Side-chain changes in an antibody Fv designed against a T9SS type A sorting domain

An arginine at the center of a target loop, flanked by a glycine and a leucine, is the most distinctive residue of this site. The target is a T9SS type A sorting domain-containing protein from a Bacteroidales bacterium, and the binder is an antibody Fv. All structures and binding outcomes described here come from computation, not measurement.

Target sequence: MTLETIVSYAQIPPVCGNNAFQGVDKSKCIVRVALSKVDAYKAADTWGEFVNIQGDEALSIDGLHEESSKVDIYNLQGRLLYPKADIEEVKDALPKGVYLLRQGQRTIKVAF

Starting design: VH: QVQLVQSGGGLVKPGGSLRLSCAASGFTLSDDSMSWIRQAPGKGLEWVSDIYAVGGGTEYADFVKGRLTISRDNVKNSMYLHMNSLRVEDTAVYYCARILIMDSVWGQGTLVTVSA VL: EIVMTQSPGTLSLSPGETATLSCRASQMIDNLFFAWYQQRRGQAPRLLIYGASTRATDTPDRFRGSGSGTDFILTISRLEPEDFAVYYCQYRESSSLTFGQGTKLEIK

Folding the sequences together gives this model.
């Protein structure tokens, strides 16, 4: 994984364990968050270490419904938690944290 | 300790049926995706089927064509491969496996021989 | 549908030598879901390398995975007798799991 994008739907930057972003090049990785939350992420421990924090109106709480798509959801240890899941159906059942979401041949890290 | 123990193979005539068993210990089988993989004598590994964690469904290789069915018994912490309408080309060692990104656990293999 | 093609089919070498095994995917794939497996005669397969380049638990450091996208290499340095086995590349898609046809590493 040489170039990564991390997407966070969380309204408050999640508290992350020491290894949540192990192996991620924080100088090159793009973090996408709700446009209104960019400053909060820039100010947060761990998250604020990322150079490229970008706001995205589609990632606001209101924007989470723009497209329902099936994804495979893994924890960071590589265990498949939800195959072919709708994000809207499972997001409230997931403990806050960072996950791997795969669609097709593409995998991104996502915080909930 | 995580372990998969297989049983249920044997010799069967073409058109016959068998049920292969795979008992898990050290983890709850219904929490994981599980696989059946086969290997014909002297040949390579061939994926047969997956069963996903509870509610996730099943997937099959195209050659299965409804003849083989994967299932799970959560009370017995076991998974099964129900084999019907068997053909000579189904002769293989059948493995059950838990295949994660960072780890895999395999059963010891069960030989199925389909011969007239 | 992704096809994994391994080369060579058979590789004959002596202990102490270095083996280079190739696996080519039919299209670009996600390295995270690419793995190498070893199968010794009479045994179940065992995971060696995951994520294209990360050694699994108990994989000796003489095993090294490399490559990305479509072309993947397994390098085995200073071959030991137990390394003469069959090696498979493997890729996980959402609805399927694919193995290459295998490379048999045999003693010369």
């Amino acid at each position: 994984m040489t170039l990564e994008t991390i997407v966070s739907y969380a309204q408050i930057p999640p508290v992350c364990g020491n290894n949540a972003f192990q192996g991620v090049d924080k100088s090159k990785c793009i973090v996408r968050v709700a446009l209104s939350k960019v400053d909060a992420y820039k100010a947060a421990d761990t998250w604020g270490e990322f150079v490229n924090i970008q706001g995205d109106e589609a990632l606001s709480i209101d924007g989470l419904h723009e497209e329902s798509s099936k994804v495979d959801i893994y924890n960071l240890q590589g265990r498949l938690l939800y195959p072919k899941a709708d994000i809207e159906e499972v997001k409230d059942a997931l403990p806050k944290g960072v996950y791997l979401l795969r669609q097709g041949q593409r995998t991104i890290k996502v915080a909930f | 300790q995580v372990q998969l123990v297989q049983s249920g193979g044997g010799l069967v005539k073409p058109g016959g049926s068998l049920r292969l068993s795979c008992a898990a210990s050290g983890f709850t089988l219904s929490d994981d995706s599980m696989s059946w993989i086969r290997q014909a004598p002297g040949k390579g590994l061939e994926w047969v089927s997956d069963i996903y964690a509870v509610g996730g469904g099943t997937e099959y290789a195209d050659f299965v064509k409804g003849r083989l069915t994967i299932s799970r018994d959560n009370v017995k912490n076991s998974m099964y491969l129900h084999m019907n309408s068997l053909r000579v080309e189904d002769t293989a060692v059948y493995y059950c496996a838990r295949i994660l990104i960072m780890d895999s656990v395999w059963g010891q293999g069960t030989l199925v021989t389909v011969s007239a | 549908e992704i096809v994994m093609t391994q080369s060579p089919g058979t590789l004959s070498l002596s202990p102490g030598e270095t083996a280079t095994l190739s696996c080519r995917a039919s299209q670009m794939i996600d390295n995270l879901f690419f793995a190498w497996y070893q199968q010794r005669r009479g045994q179940a397969p065992r995971l060696l390398i995951y994520g294209a380049s990360t050694r699994a638990t108990d994989t000796p450091d003489r095993f090294r995975g490399s490559g990305s996208g479509t072309d993947f290499i397994l390098t085995i340095s200073r071959l030991e007798p137990e390394d003469f086995a069959v090696y498979y590349c493997q890729y996980r898609e959402s609805s399927s799991l694919t193995f290459g046809q295998g490379t048999k590493l045999e003693i010369k």

Numbering is sequential along each chain and follows no antibody convention. The arginine, target R79, lies in the loop from L76 to K84. Nearby strands supply target D72, Y74, L100, R102 and T107, and a short turn supplies G104 and Q105. Initially, the heavy chain meets the long loop, while the light chain mainly meets the strands and turn. Each candidate is compared with the parent, the best design up to that point.

1. Heavy-chain L100A + light-chain L32E is calculated to favor complex formation. In CDR-H3, leucine only grazes target G78, whereas alanine rests against G78 and R79. In CDR-L1, glutamate gives up leucine's packing with target L100 and T107. Heavy-chain S33, A53 and V54 gain contacts along target L80 to Y82, while heavy-chain E59 loses its salt bridge to target K84 and light-chain Y91 loses target Q105. The smaller alanine may let the heavy chain settle closer, although neither change is tested alone. This candidate becomes the parent.

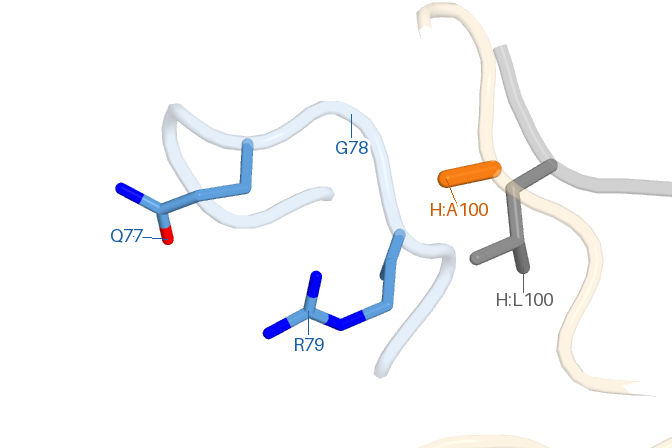
Heavy-chain L100A beside target Q77, G78 and R79, with the old side chain in gray, the new one in orange and target residues in blue. Here and below, any dashes link polar atoms that lie close in one sampled model; the text goes by what most predictions agree on, which may be fewer bonds.

2. The heavy-chain Y52R + light-chain Y91H variant is predicted to perform far worse than the parent. The CDR-H2 tyrosine lies against target L80 and P83, and the CDR-L3 tyrosine hydrogen-bonds to target R102. The candidate has no reliable placement. Arginine plausibly suits the nonpolar patch poorly, and the shorter histidine may not reach R102.

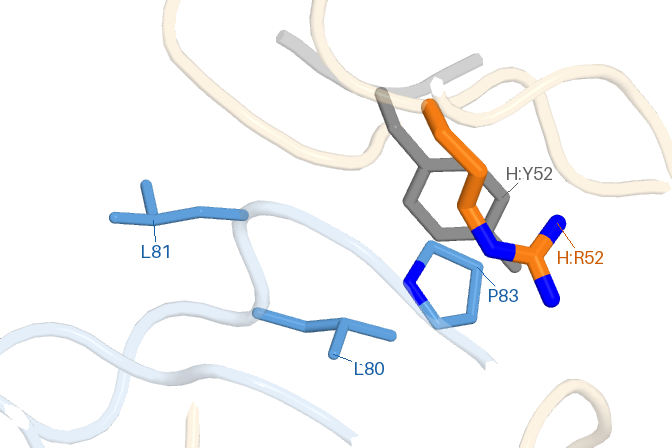
Heavy-chain Y52R near target L80, L81 and P83.

3. Predicted affinity after heavy-chain G55F + M102Q stands below that of the parent. Phenylalanine covers target Y82 and A93, where glycine only brushes Y82, but neighboring heavy-chain V54 loses its backbone hydrogen bond to Y82. Glutamine keeps little of methionine's packing with target Q77. The added aromatic contact apparently does not repay these losses.

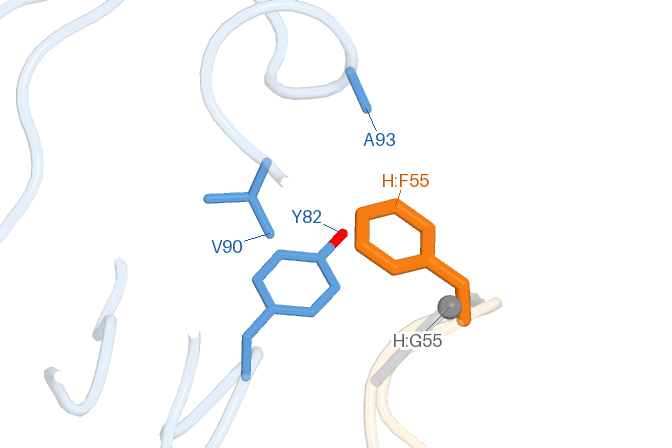
Heavy-chain G55F near target Y82, V90 and A93.

4. Calculations indicate that heavy-chain D32K + Y52N strongly disfavors complex formation. The binding geometry is uncertain, but the parent suggests two causes. D32 in CDR-H1 forms a salt bridge with target R79, which lysine would turn into repulsion, and asparagine offers target L80 and P83 much less surface than tyrosine.

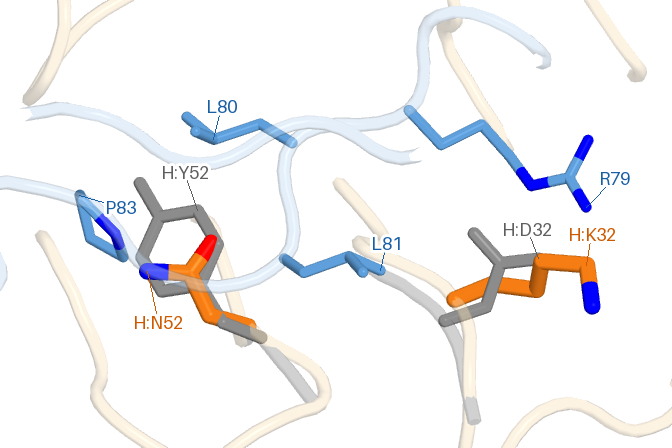
Heavy-chain D32K + Y52N laid onto the parent's pose, with target R79, L80, L81 and P83.

5. Against the target, heavy-chain I101T + light-chain F33L is expected to fare worse than the parent, and its pose is unresolved. In the parent, isoleucine contacts target Y74 and G78 and shares a backbone hydrogen bond with G78, while phenylalanine lies against target Y74 and R102. Both replacements are smaller and probably cover Y74 less well.

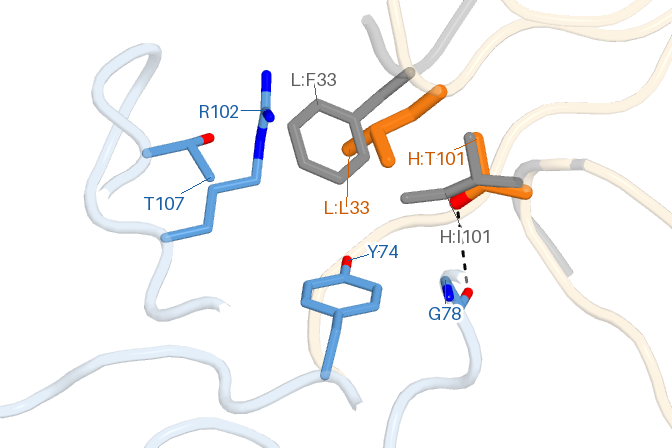
Heavy-chain I101T + light-chain F33L near target Y74, G78, R102 and T107.

6. Modelled affinity after heavy-chain Y52E + light-chain Y91K falls far below the parent's, with no dependable complex to inspect. Glutamate would put a charge against nonpolar target L80 and P83. Lysine would replace a hydrogen-bond partner of target R102 with a like charge. Either could account for the decline.

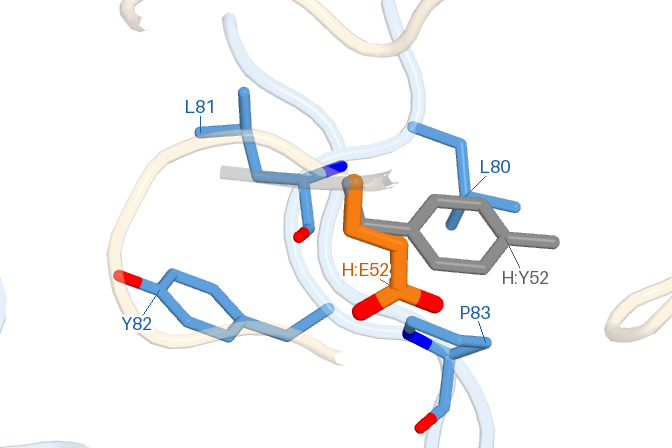
Heavy-chain Y52E laid onto the parent's pose, with target L80, L81, Y82 and P83.

7. Light-chain E32Q + S94I is computed to disfavor complex formation, and the Fv cannot be placed with confidence. In the parent, E32 makes only marginal contact with target M1, whereas S94 in CDR-L3 hydrogen-bonds to target D72 and touches K84. Isoleucine lacks the hydroxyl that suits this charged pair, making it the likelier cause.

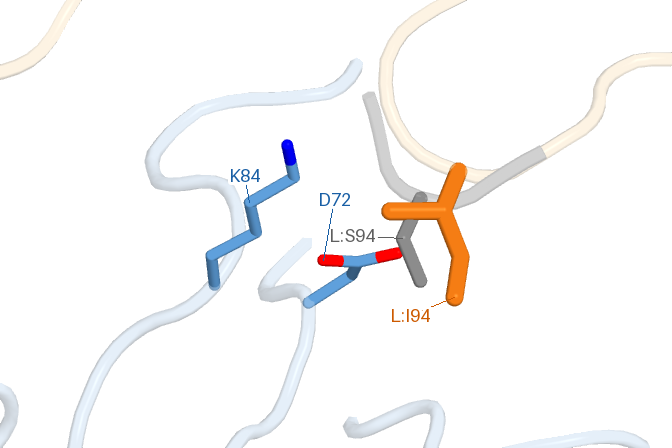
Light-chain S94I near target D72 and K84.

8. The heavy-chain I101K + light-chain S95N variant performs far worse than the parent in the prediction. Its contacts are uncertain. Lysine would bring a charge to the spot where isoleucine covers target Y74 and G78, which, like the threonine result, suggests a preference for nonpolar bulk. Asparagine may also disturb the serine's hydrogen bond to target K84.

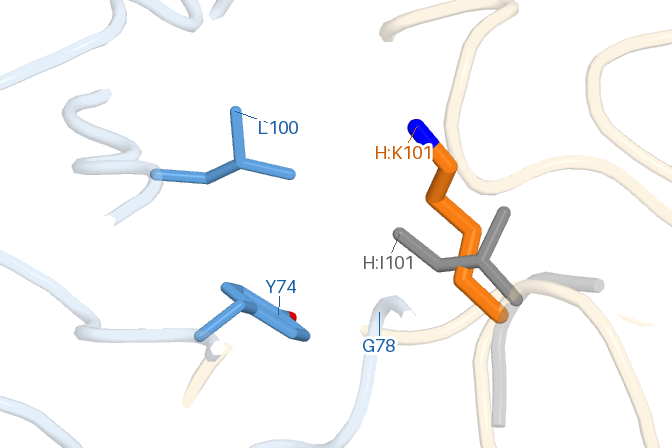
Heavy-chain I101K near target Y74, G78 and L100.

9. Expected affinity after heavy-chain A100T + light-chain R92S is lower than the parent's, and no trustworthy pose emerges. Branched threonine may crowd alanine's close fit against target G78 and R79. The CDR-L3 arginine leans on target L80 and makes a backbone hydrogen bond to target R102. Serine could keep that bond but probably cannot reach L80.

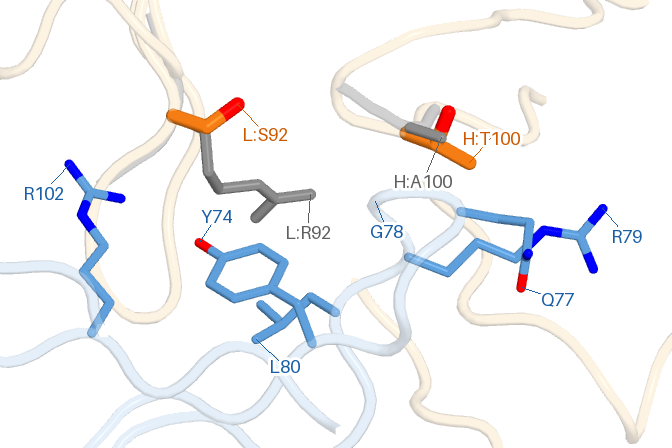
Heavy-chain A100T + light-chain R92S among target Y74, Q77, G78, R79, L80 and R102.

10. Calculations show heavy-chain Y52W + G56M strongly disfavoring complex formation, leaving the binding mode undefined. In the parent, Y52 covers target L80 and P83, and G56 skims L81, Y82 and P83. Both changes add bulk where CDR-H2 runs close to the target, so crowding is a reasonable inference.

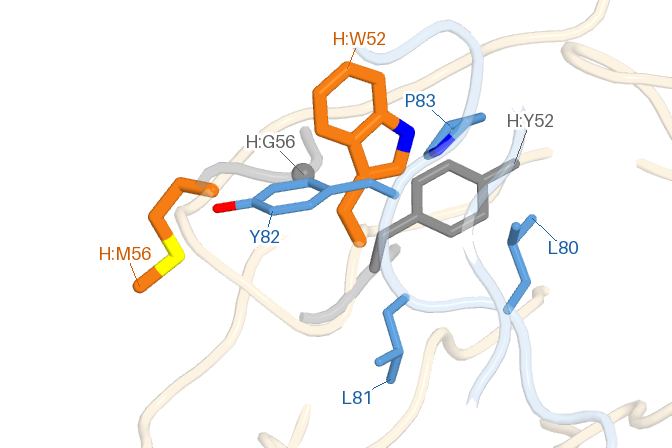
Heavy-chain Y52W + G56M near target L80, L81, Y82 and P83.

11. The heavy-chain A53W + A100E variant is predicted to do worse than the parent. Tryptophan keeps alanine's backbone hydrogen bond to target L81 and its packing with L81 and Y82, and adds target L94 and P95. Glutamate trades contact with target G78 for Q77 and forms a salt bridge with R79. However, heavy-chain V54 loses its backbone bond to target Y82, and heavy-chain I101 comes off target Y74. The larger side chains appear to displace contacts worth more than those they add.

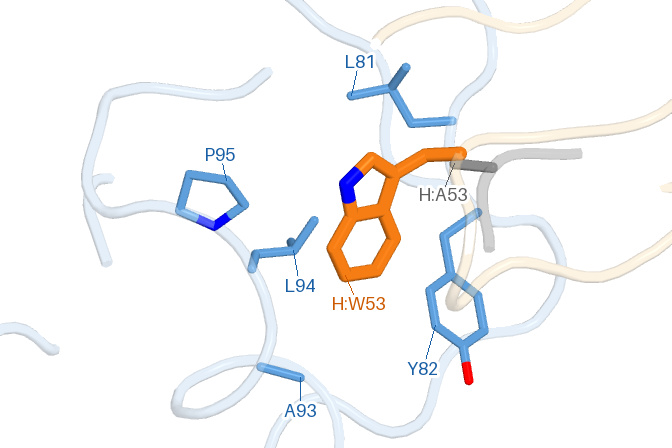
Heavy-chain A53W near target L81, Y82, A93, L94 and P95.

12. Computed affinity after heavy-chain S33N + G55L stands far below that of the parent, without a credible pose. S33 in CDR-H1 hydrogen-bonds to the backbone of target L80, an interaction that may require a short side chain. Leucine, like phenylalanine earlier, adds bulk where glycine passes target Y82.

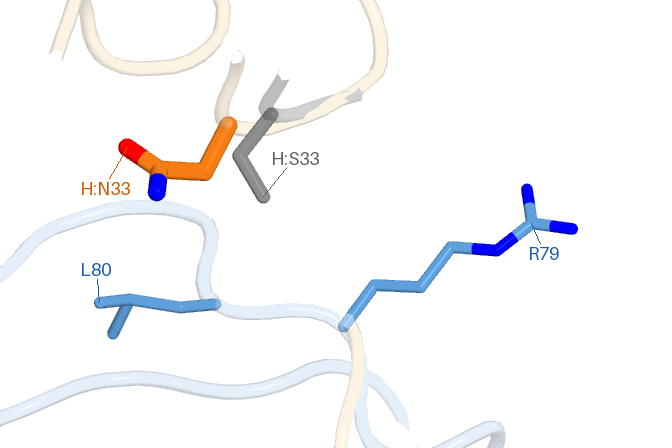
Heavy-chain S33N near target R79 and L80.

13. Heavy-chain S33R + light-chain F33Y is calculated to disfavor complex formation strongly, and its geometry remains unsettled. Arginine would replace the serine bonded to the target L80 backbone with a long cation near target R79. Tyrosine adds a hydroxyl to the ring lying against target Y74 and R102. The arginine seems more disruptive, but the effects cannot be separated.

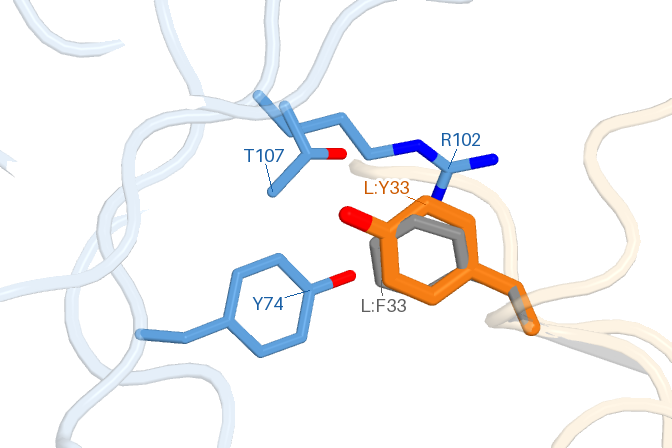
Light-chain F33Y laid onto the parent's pose, with target Y74, R102 and T107.

14. Against the target, light-chain D30R + R92V is modelled as far worse than the parent, with no secure placement. D30 in CDR-L1 lightly contacts target R102, Q105 and T107, so arginine there could be repelled by R102. Valine, like serine, is probably too short to preserve the packing of light-chain R92 with target L80.

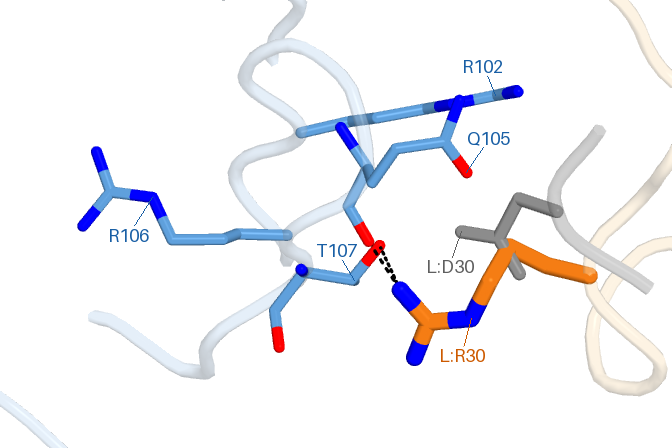
Light-chain D30R near target R102, Q105, R106 and T107.

15. Predicted affinity after heavy-chain V54L + light-chain D30N stands above that of the parent. Leucine retains valine's backbone hydrogen bond to target Y82. Asparagine turns aspartate's glancing contacts into a hydrogen bond with the backbone of target Q105, plausibly because its amide can donate where a carboxylate cannot. Light-chain E32 also gains a hydrogen bond to target T107. The new bonds are on the light chain, though a contribution from leucine is not excluded. Both changes pass into the new parent.

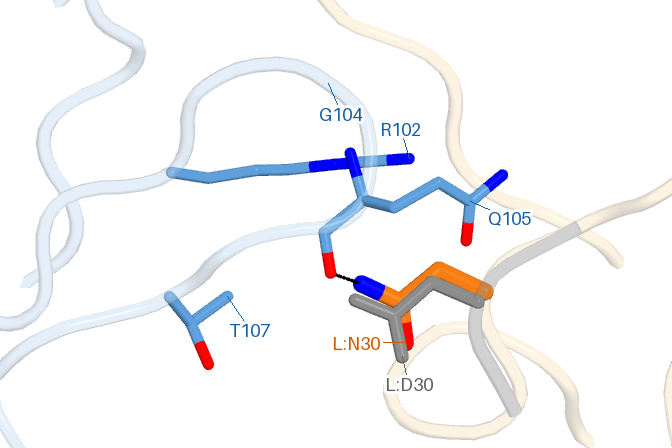
Light-chain D30N near target R102, G104, Q105 and T107.

16. Calculations indicate that heavy-chain Y52N + A100Y strongly disfavors complex formation. The pose is indeterminate. Asparagine again removes the ring from target L80 and P83, while tyrosine probably overfills the space alanine occupies beside target G78 and R79.

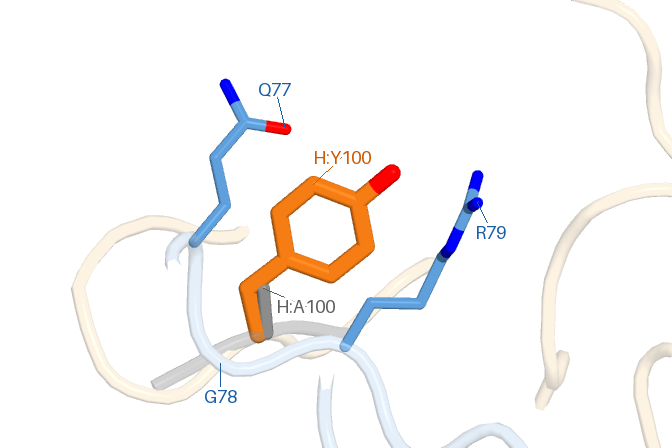
Heavy-chain A100Y near target Q77, G78 and R79.

17. The heavy-chain Y52F + G55A variant is expected to perform worse than the parent. Phenylalanine preserves the packing with target L80 and P83, and alanine, like glycine, just brushes target Y82. The contacts therefore do not explain the decline. The missing hydroxyl or the loss of glycine's backbone freedom may matter.

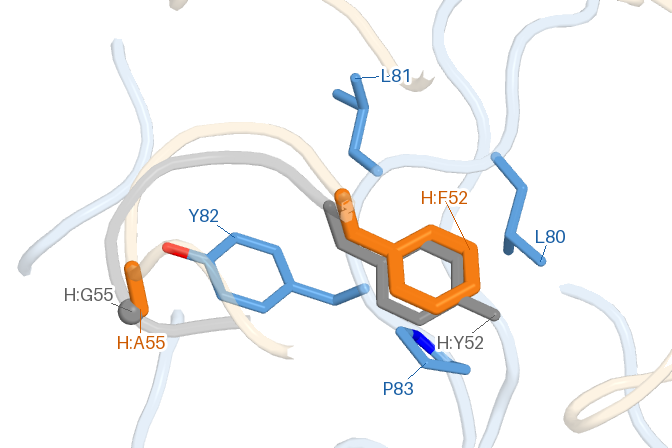
Heavy-chain Y52F + G55A near target L80, L81, Y82 and P83.

18. Predicted affinity after heavy-chain M102Y + light-chain S95D stands far above that of the parent. Tyrosine extends methionine's contact with target Q77 to G78, consistent with a broad ring suiting this part of the loop. Aspartate converts serine's hydrogen bond with target K84 into a salt bridge and rests against P83 and K84. Heavy-chain S33 gains packing and a backbone-to-backbone hydrogen bond with target L80, and light-chain N30 adds a bond to the target G104 backbone. Credit belongs to the pair, and both changes are kept.

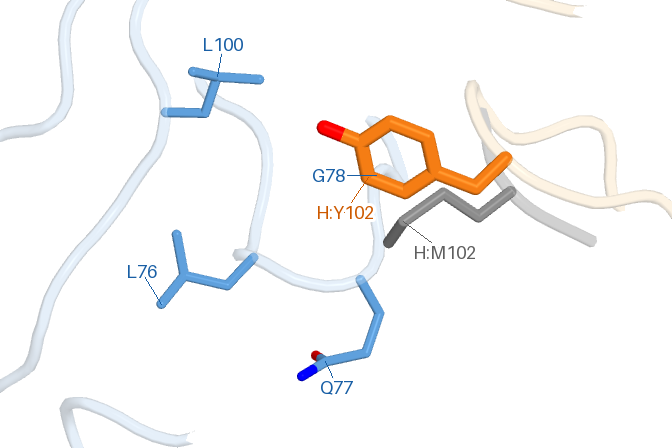
Heavy-chain M102Y near target L76, Q77, G78 and L100.

Candidate 18 is the best design overall, with a confidently modelled interface and predicted binding far better than that of the starting design. It carries heavy-chain V54L + L100A + M102Y and light-chain D30N + L32E + S95D.

Final design: VH: QVQLVQSGGGLVKPGGSLRLSCAASGFTLSDDSMSWIRQAPGKGLEWVSDIYALGGGTEYADFVKGRLTISRDNVKNSMYLHMNSLRVEDTAVYYCARIAIYDSVWGQGTLVTVSA VL: EIVMTQSPGTLSLSPGETATLSCRASQMINNEFFAWYQQRRGQAPRLLIYGASTRATDTPDRFRGSGSGTDFILTISRLEPEDFAVYYCQYRESDSLTFGQGTKLEIK

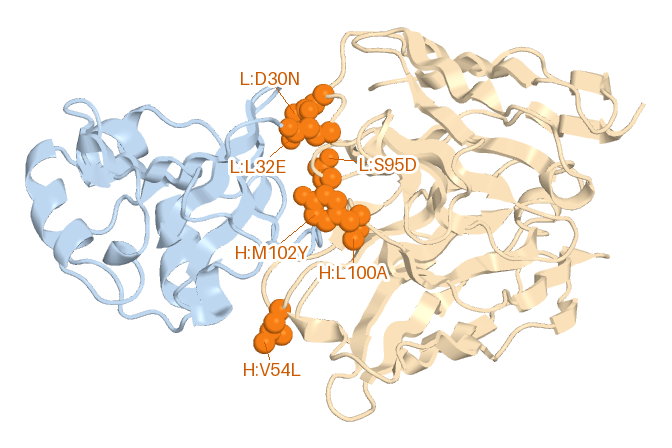
The final complex, with the target in pale blue, the binder in pale orange and side chains that differ from the start as orange spheres.

Because every candidate carries two changes, preferences at single positions remain inferences. The predictions favor a heavy chain that follows the target backbone closely, with hydrogen bonds from I101 to target G78, S33 to target L80, A53 to target L81 and L54 to target Y82. Small residues at heavy-chain 33, 53, 55, 56 and 100 appear to permit this approach. Packing favors tyrosine at heavy-chain 52 over target L80 and P83, tyrosine at heavy-chain 102 against target Q77 and G78, heavy-chain I101 and light-chain F33 around target Y74, and the long side chain of light-chain R92 against target L80.

The favored polar arrangement places aspartates at heavy-chain 32 and light-chain 95, opposite target R79 and K84. On the light chain, N30 bonds to the backbone of the target turn, E32 to target T107, Y91 and the R92 backbone to target R102, and S94 to target D72. The predictions argue against new positive charges near target R79 or R102, polar replacements on the nonpolar patches, and added bulk that gains contacts at the expense of backbone hydrogen bonds.